Student: The target is a pyridoxamine 5'-phosphate oxidase N-terminal domain-containing protein from the Terrabacteria group.

Its sequence is: MSQNAETLKGRFGKARVARLATTSASGIPHLVPVVFALQDDVVVIAVDQKPKSTTDLKRIRNIRANSRVSLLADEYDDADWSRLWWVRADGSARVVTEGAQREEALAWLCAKYNQYRKARPDGPVIWIDITAVSGWSYTS

The starting nanobody, numbered sequentially along its chain, is: QLQLVESGGGLVQAGGSLRLSCTASGSANLMGWFRQGPGKEREFVAYIVIDDGITYYADSVKGRFTISRDNAKNTLYLQMNSLKSEDTAVYYCAALTVRGRLRMVWGKGTRVTVSS

Tutor: All structures and binding effects here are computed predictions, with no experimental measurements behind them.

Student: Is tyrosine in place of the binder's Gly100 predicted to strengthen or weaken binding?

Tutor: It is predicted to weaken it greatly. Gly100 only grazes the target's Lys14, and with tyrosine no reliable binding arrangement emerges. The loop may be unable to accommodate a large ring here. The starting design remains our reference, the best so far.

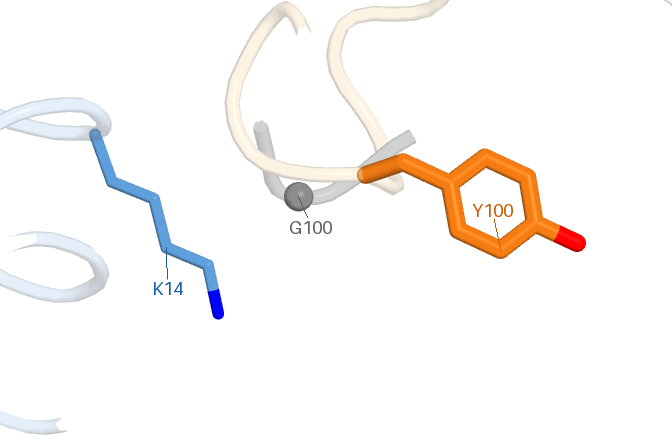
Tyrosine (new, orange) in place of binder Gly100 (old, gray), beside target Lys14 (blue). These views use one predicted model apiece and draw its polar contacts as dashes; the text goes by what most predictions agree on, which may be fewer bonds.

Student: Would histidine in place of Arg101 be a step backward?

Tutor: Yes, predicted binding worsens sharply. Arg101 forms a salt bridge with the target's Glu6 and hydrogen-bonds to its backbone, whereas the mutant cannot be placed with confidence. Histidine, shorter and mostly uncharged, probably cannot maintain that link.

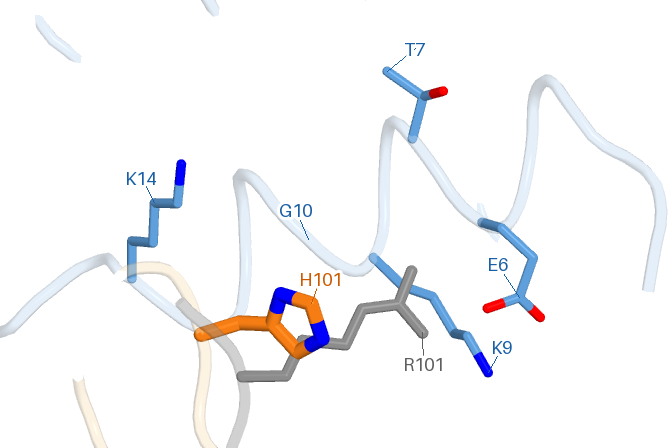
Histidine in place of Arg101, near target Glu6, Thr7 and Lys9.

Student: True or false: the mutant with proline in place of Leu102 would outperform the reference.

Tutor: False, it is expected to underperform badly. Leu102 rests against the target's Gln39 and Trp108, and the mutant yields no convincing complex. Proline restricts the backbone and lacks leucine's reach, so both loop shape and packing may suffer.

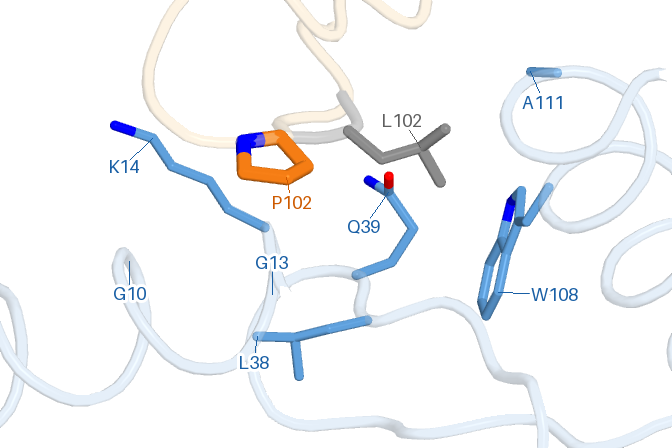
Proline in place of Leu102, near target Leu38, Gln39 and Trp108.

Student: Does leucine in place of Val98 compromise recognition of the target?

Tutor: No, predicted recognition is essentially unaffected. Valine sits against the target's Ala111, while leucine just brushes Ala111 and Lys112. The extra carbon seems to add nothing useful, and valine stays.

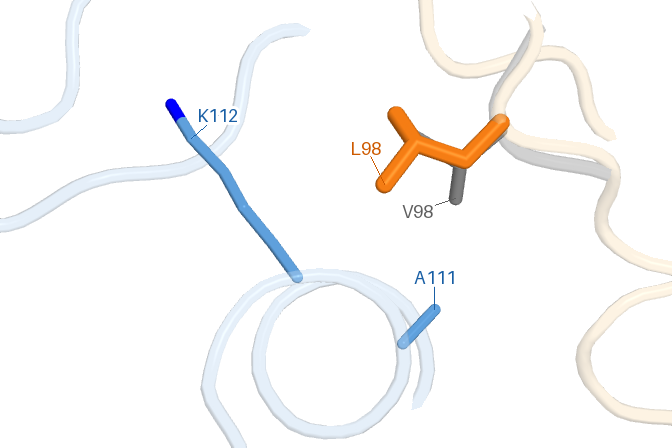
Leucine in place of Val98, beside target Ala111 and Lys112.

Student: Does leucine in place of Val49 reduce the binder's hold?

Tutor: No, the modelled hold is about the same. Leucine keeps valine's contact with the target's Arg117 and also reaches its Cys110, but binder Leu96 loses contact with target Ala111. Gain and loss may cancel, and the reference is unchanged.

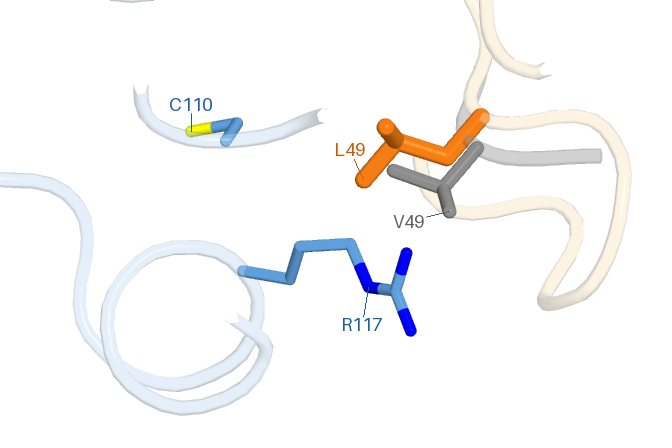
Leucine in place of Val49, with target Cys110 and Arg117.

Student: Do glutamate in place of Arg99 and proline in place of Gly100 together strengthen or weaken binding?

Tutor: They are predicted to strengthen it, and both enter the reference. The contacts don't explain why: position 99 has no lasting target partner before or after, and proline skims the target's Lys14 as glycine does. Loop stiffening or altered charge might help, but neither mutation can be credited alone.

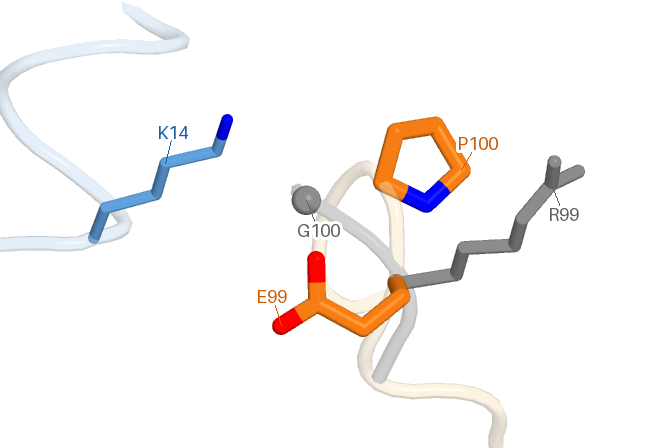
Glutamate in place of Arg99 and proline in place of Gly100, with target Lys14.

Student: Would threonine in place of Ile50 be a step backward?

Tutor: No, the prediction is more like standing still. Neither side chain consistently meets the target, which may be why a more polar residue is tolerated. Isoleucine stays.

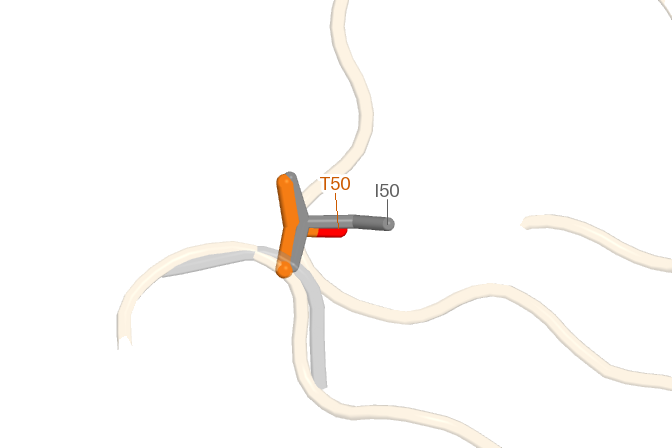
Threonine in place of Ile50, with no target residue near enough to show.

Student: True or false: asparagine in place of Leu30 would improve on the reference.

Tutor: False, it is predicted to fall far short. Leu30 lies against Ala107 on a target helix, and the mutant has no dependable fit. A polar amide is probably a poor partner for alanine's methyl group, which cannot replace the hydrogen bonds that water supplies.

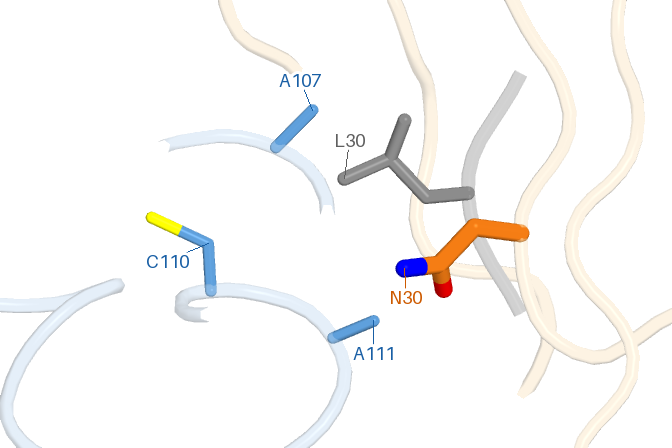
Asparagine in place of Leu30, near target Ala107, Cys110 and Ala111.

Student: Does glycine in place of Val49 compromise recognition?

Tutor: No, computed recognition improves greatly, and this mutant becomes the reference. Glycine gives up most of valine's contact with target Arg117, and binder Tyr47 loses its hydrogen bond to target Arg120. However, binder Leu30 now nestles against the target's Cys110, Ala111 and Arg117. Removing a side chain may let a neighbor settle more closely onto the target.

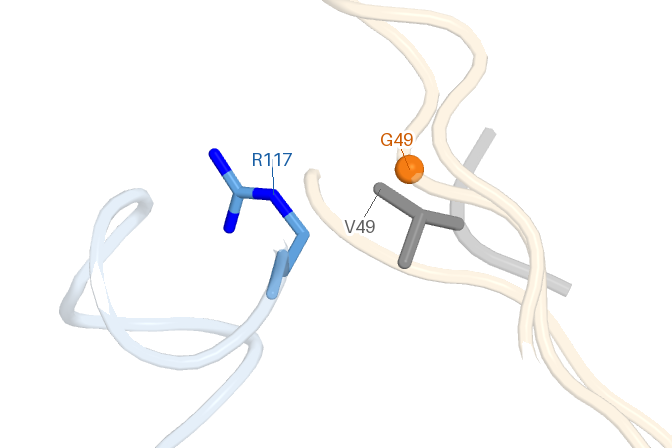
Glycine in place of Val49, beside target Arg117.

Student: Do valine in place of Leu30 and proline in place of Leu102 reduce the hold?

Tutor: Yes, the predicted hold is much reduced. Leu30 meets the target's Cys110, Ala111 and Arg117, and Leu102 its Gln39 and Trp108, but the mutant has no trustworthy placement. That proline is already damaging alone, so valine's own effect is unknown.

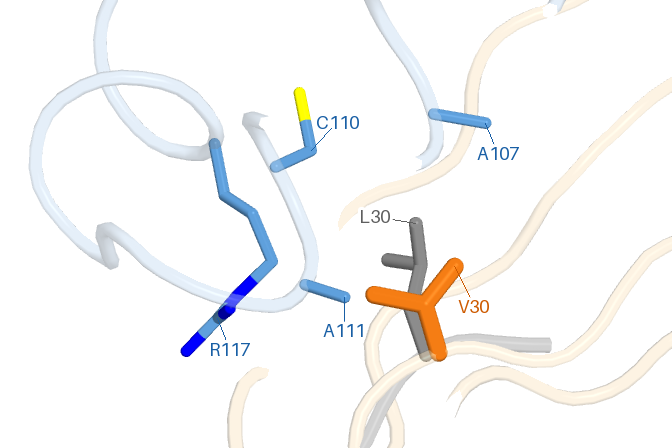
Valine in place of Leu30, with target Ala107, Cys110, Ala111 and Arg117.

Student: Is valine in place of Leu96 predicted to strengthen or weaken binding?

Tutor: It is predicted to strengthen it, so valine joins the reference. Leucine touches the target's Ala107, Trp108 and Ala111, while valine keeps only the alanines. A compact hydrophobic side chain may fit this helix face more comfortably, though the contacts alone don't establish that.

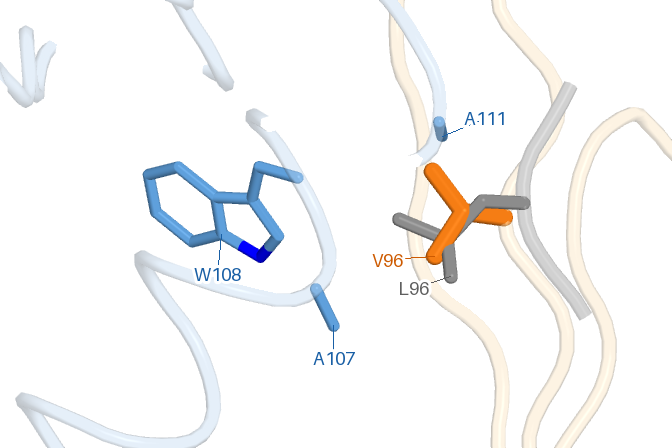
Valine in place of Leu96, near target Ala107, Trp108 and Ala111.

Student: Would asparagine in place of Asp52 set the binder back?

Tutor: No, predicted binding stays about level. Aspartate leans on the target's Arg117 and forms a salt bridge with it, whereas asparagine hydrogen-bonds to target Asn114 and Arg117. The binder's Asn29 and Tyr47 also gain hydrogen bonds to that arginine, perhaps offsetting the lost charge pair. Aspartate is retained.

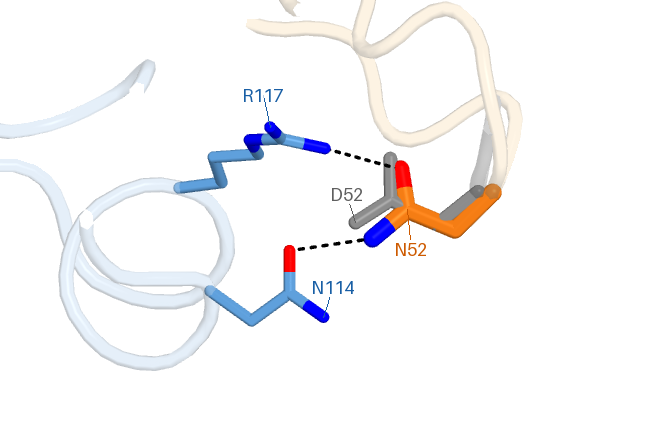
Asparagine in place of Asp52, with target Asn114 and Arg117.

Student: True or false: histidine in place of Val98 would beat the reference.

Tutor: False, it is expected to bind less well. Contact shifts from the target's Ala111 to its Lys112, and binder Asp52 no longer lies snugly against target Arg117. Since leucine is tolerated here, the trouble may be histidine's polarity or ring shape more than size alone.

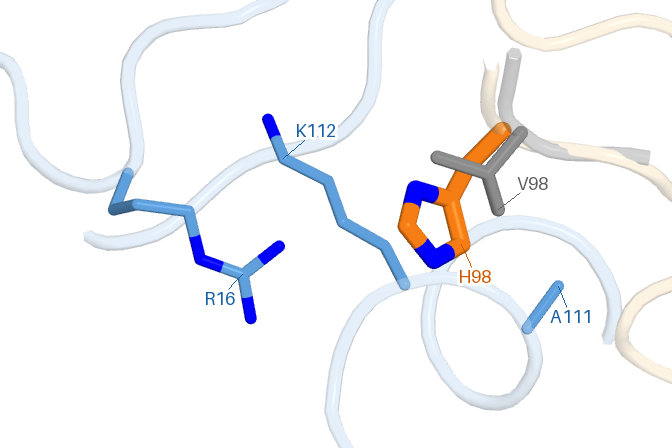
Histidine in place of Val98, near target Arg16, Ala111 and Lys112.

Student: Does lysine in place of Arg103 compromise recognition?

Tutor: No, modelled recognition hardly changes. Arginine forms a salt bridge with Asp40 in a target loop, while lysine only skims target Gln39 and Asp40. That bridge apparently contributes little, at least while the positive charge remains. The reference keeps arginine.

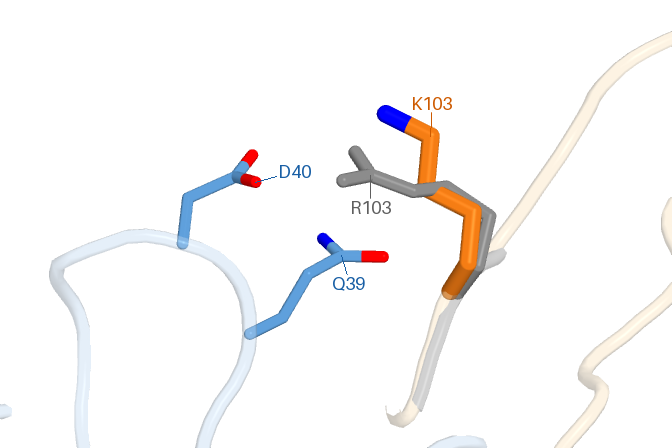
Lysine in place of Arg103, beside target Gln39 and Asp40.

Student: Do histidine in place of Leu102 and leucine in place of Met104 loosen the hold?

Tutor: Yes, the computed hold is far weaker. Both positions lose the target's Trp108. His102 meets target Ala111 and makes a backbone hydrogen bond to target Gln39, while position 104 loses its own such bond but keeps target Glu104 and Ala107. The binder's Leu30, Phe44 and Asp52 also lose packing, and a new salt bridge from its Arg101 to target Asp40 brings no rescue. Uncovering Trp108 is a plausible cause, but the mutations cannot be judged separately.

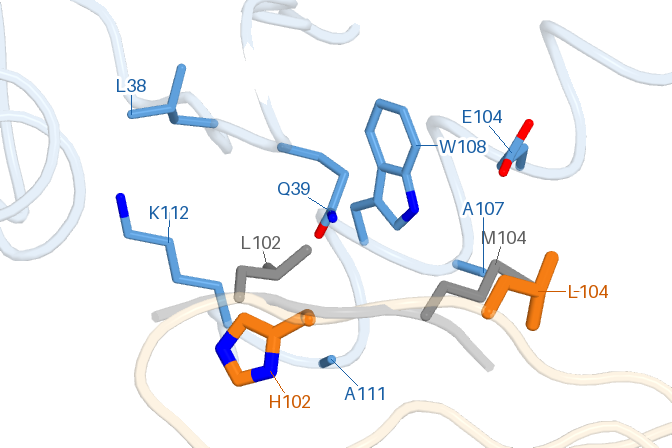
Histidine in place of Leu102 and leucine in place of Met104, near target Gln39, Glu104, Ala107 and Trp108.

Student: Do glutamate in place of Leu102 and lysine in place of Arg103 strengthen or weaken binding?

Tutor: They are predicted to weaken it. Glutamate trades packing against the target's Gln39 and Trp108 for contact with its Leu38, a hydrogen bond to that residue's backbone and a salt bridge with its Lys112. Lysine again drops the bridge to target Asp40. As lysine alone is about neutral, losing the hydrophobic leucine is the likelier cause.

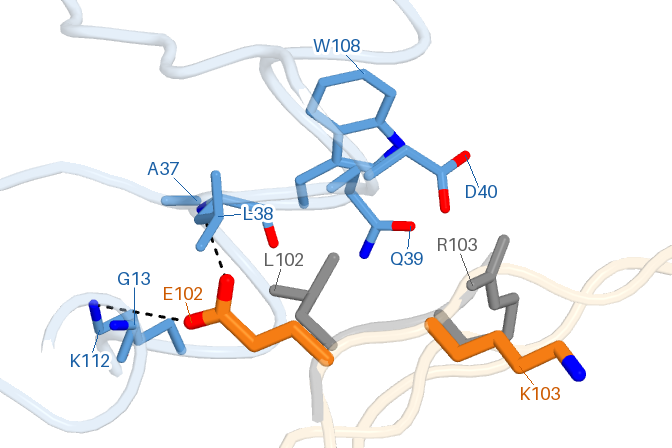
Glutamate in place of Leu102 and lysine in place of Arg103, near target Leu38, Gln39, Asp40, Trp108 and Lys112.

Student: Would tryptophan in place of Asp52 with histidine in place of Arg101 be a step backward?

Tutor: Yes, predicted binding worsens. Tryptophan lies against the target's Cys110 and Arg117 without aspartate's salt bridge, and histidine loses arginine's link to target Glu6. Histidine is suspect because it harms the starting design by itself, while tryptophan's contribution remains unclear.

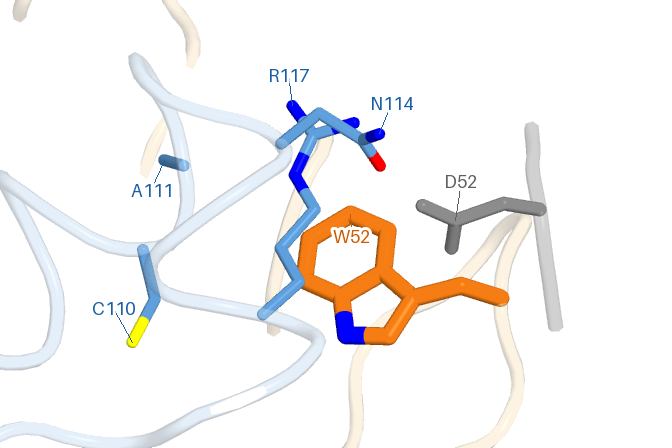
Tryptophan in place of Asp52, near target Cys110, Asn114 and Arg117.

Student: True or false: tryptophan in place of Tyr47 with asparagine in place of Met104 would outperform the reference.

Tutor: False, the pair is predicted to underperform. Tyr47 rests on the target's Cys110 and Arg120, whereas tryptophan merely grazes Arg120. Asparagine keeps methionine's backbone hydrogen bond to target Gln39 and contact with target Trp108, but loses its Glu104 and Ala107. Binder Arg42 gains a salt bridge to target Glu104, and binder Val96 reaches Trp108. Lost packing at either mutated position may outweigh those gains.

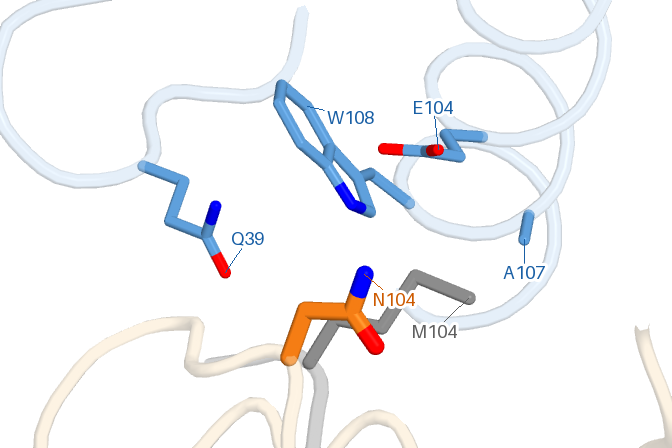
Asparagine in place of Met104, with target Gln39, Glu104, Ala107 and Trp108.

Student: Which design ranks highest overall?

Tutor: The one with glycine in place of Val49, valine in place of Leu96, glutamate in place of Arg99 and proline in place of Gly100. It is predicted to bind far better than the start, with a confidently modelled interface.

Its sequence is: QLQLVESGGGLVQAGGSLRLSCTASGSANLMGWFRQGPGKEREFVAYIGIDDGITYYADSVKGRFTISRDNAKNTLYLQMNSLKSEDTAVYYCAAVTVEPRLRMVWGKGTRVTVSS

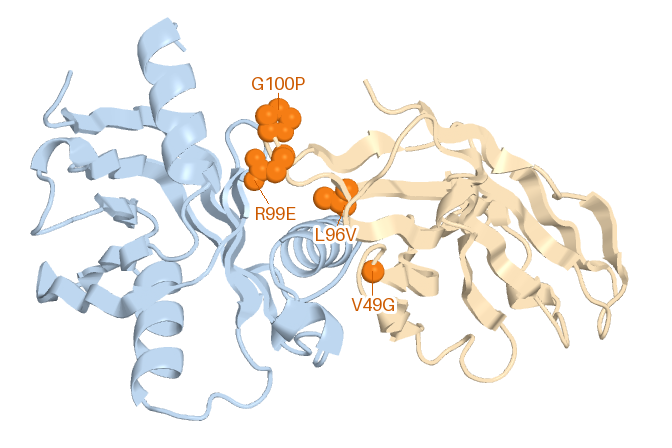
The whole final complex, with the target pale blue, the binder pale orange and side chains differing from the start as orange spheres.

Student: What does this target want from a binder?

Tutor: The predictions favor modest hydrophobic side chains against the target helix bearing Ala107, Trp108, Cys110 and Ala111. On the binder, that means Leu30, Val96 and valine or leucine at 98, with Leu102 and Met104 covering the target's Trp108 beside its Gln39. They also favor glycine at 49, apparently to leave room, and Glu99 with Pro100 as a pair.

Around that core, they favor the long, positive Arg101 reaching the target's Glu6. Other salt bridges look more negotiable, since the binder tolerates asparagine at 52 and lysine at 103.

The predictions argue against tyrosine at 100, proline at 102, histidine at 98 or 101 and asparagine at 30. Polar replacements at 102 or 104 also look unfavorable, though that evidence comes only from paired mutations.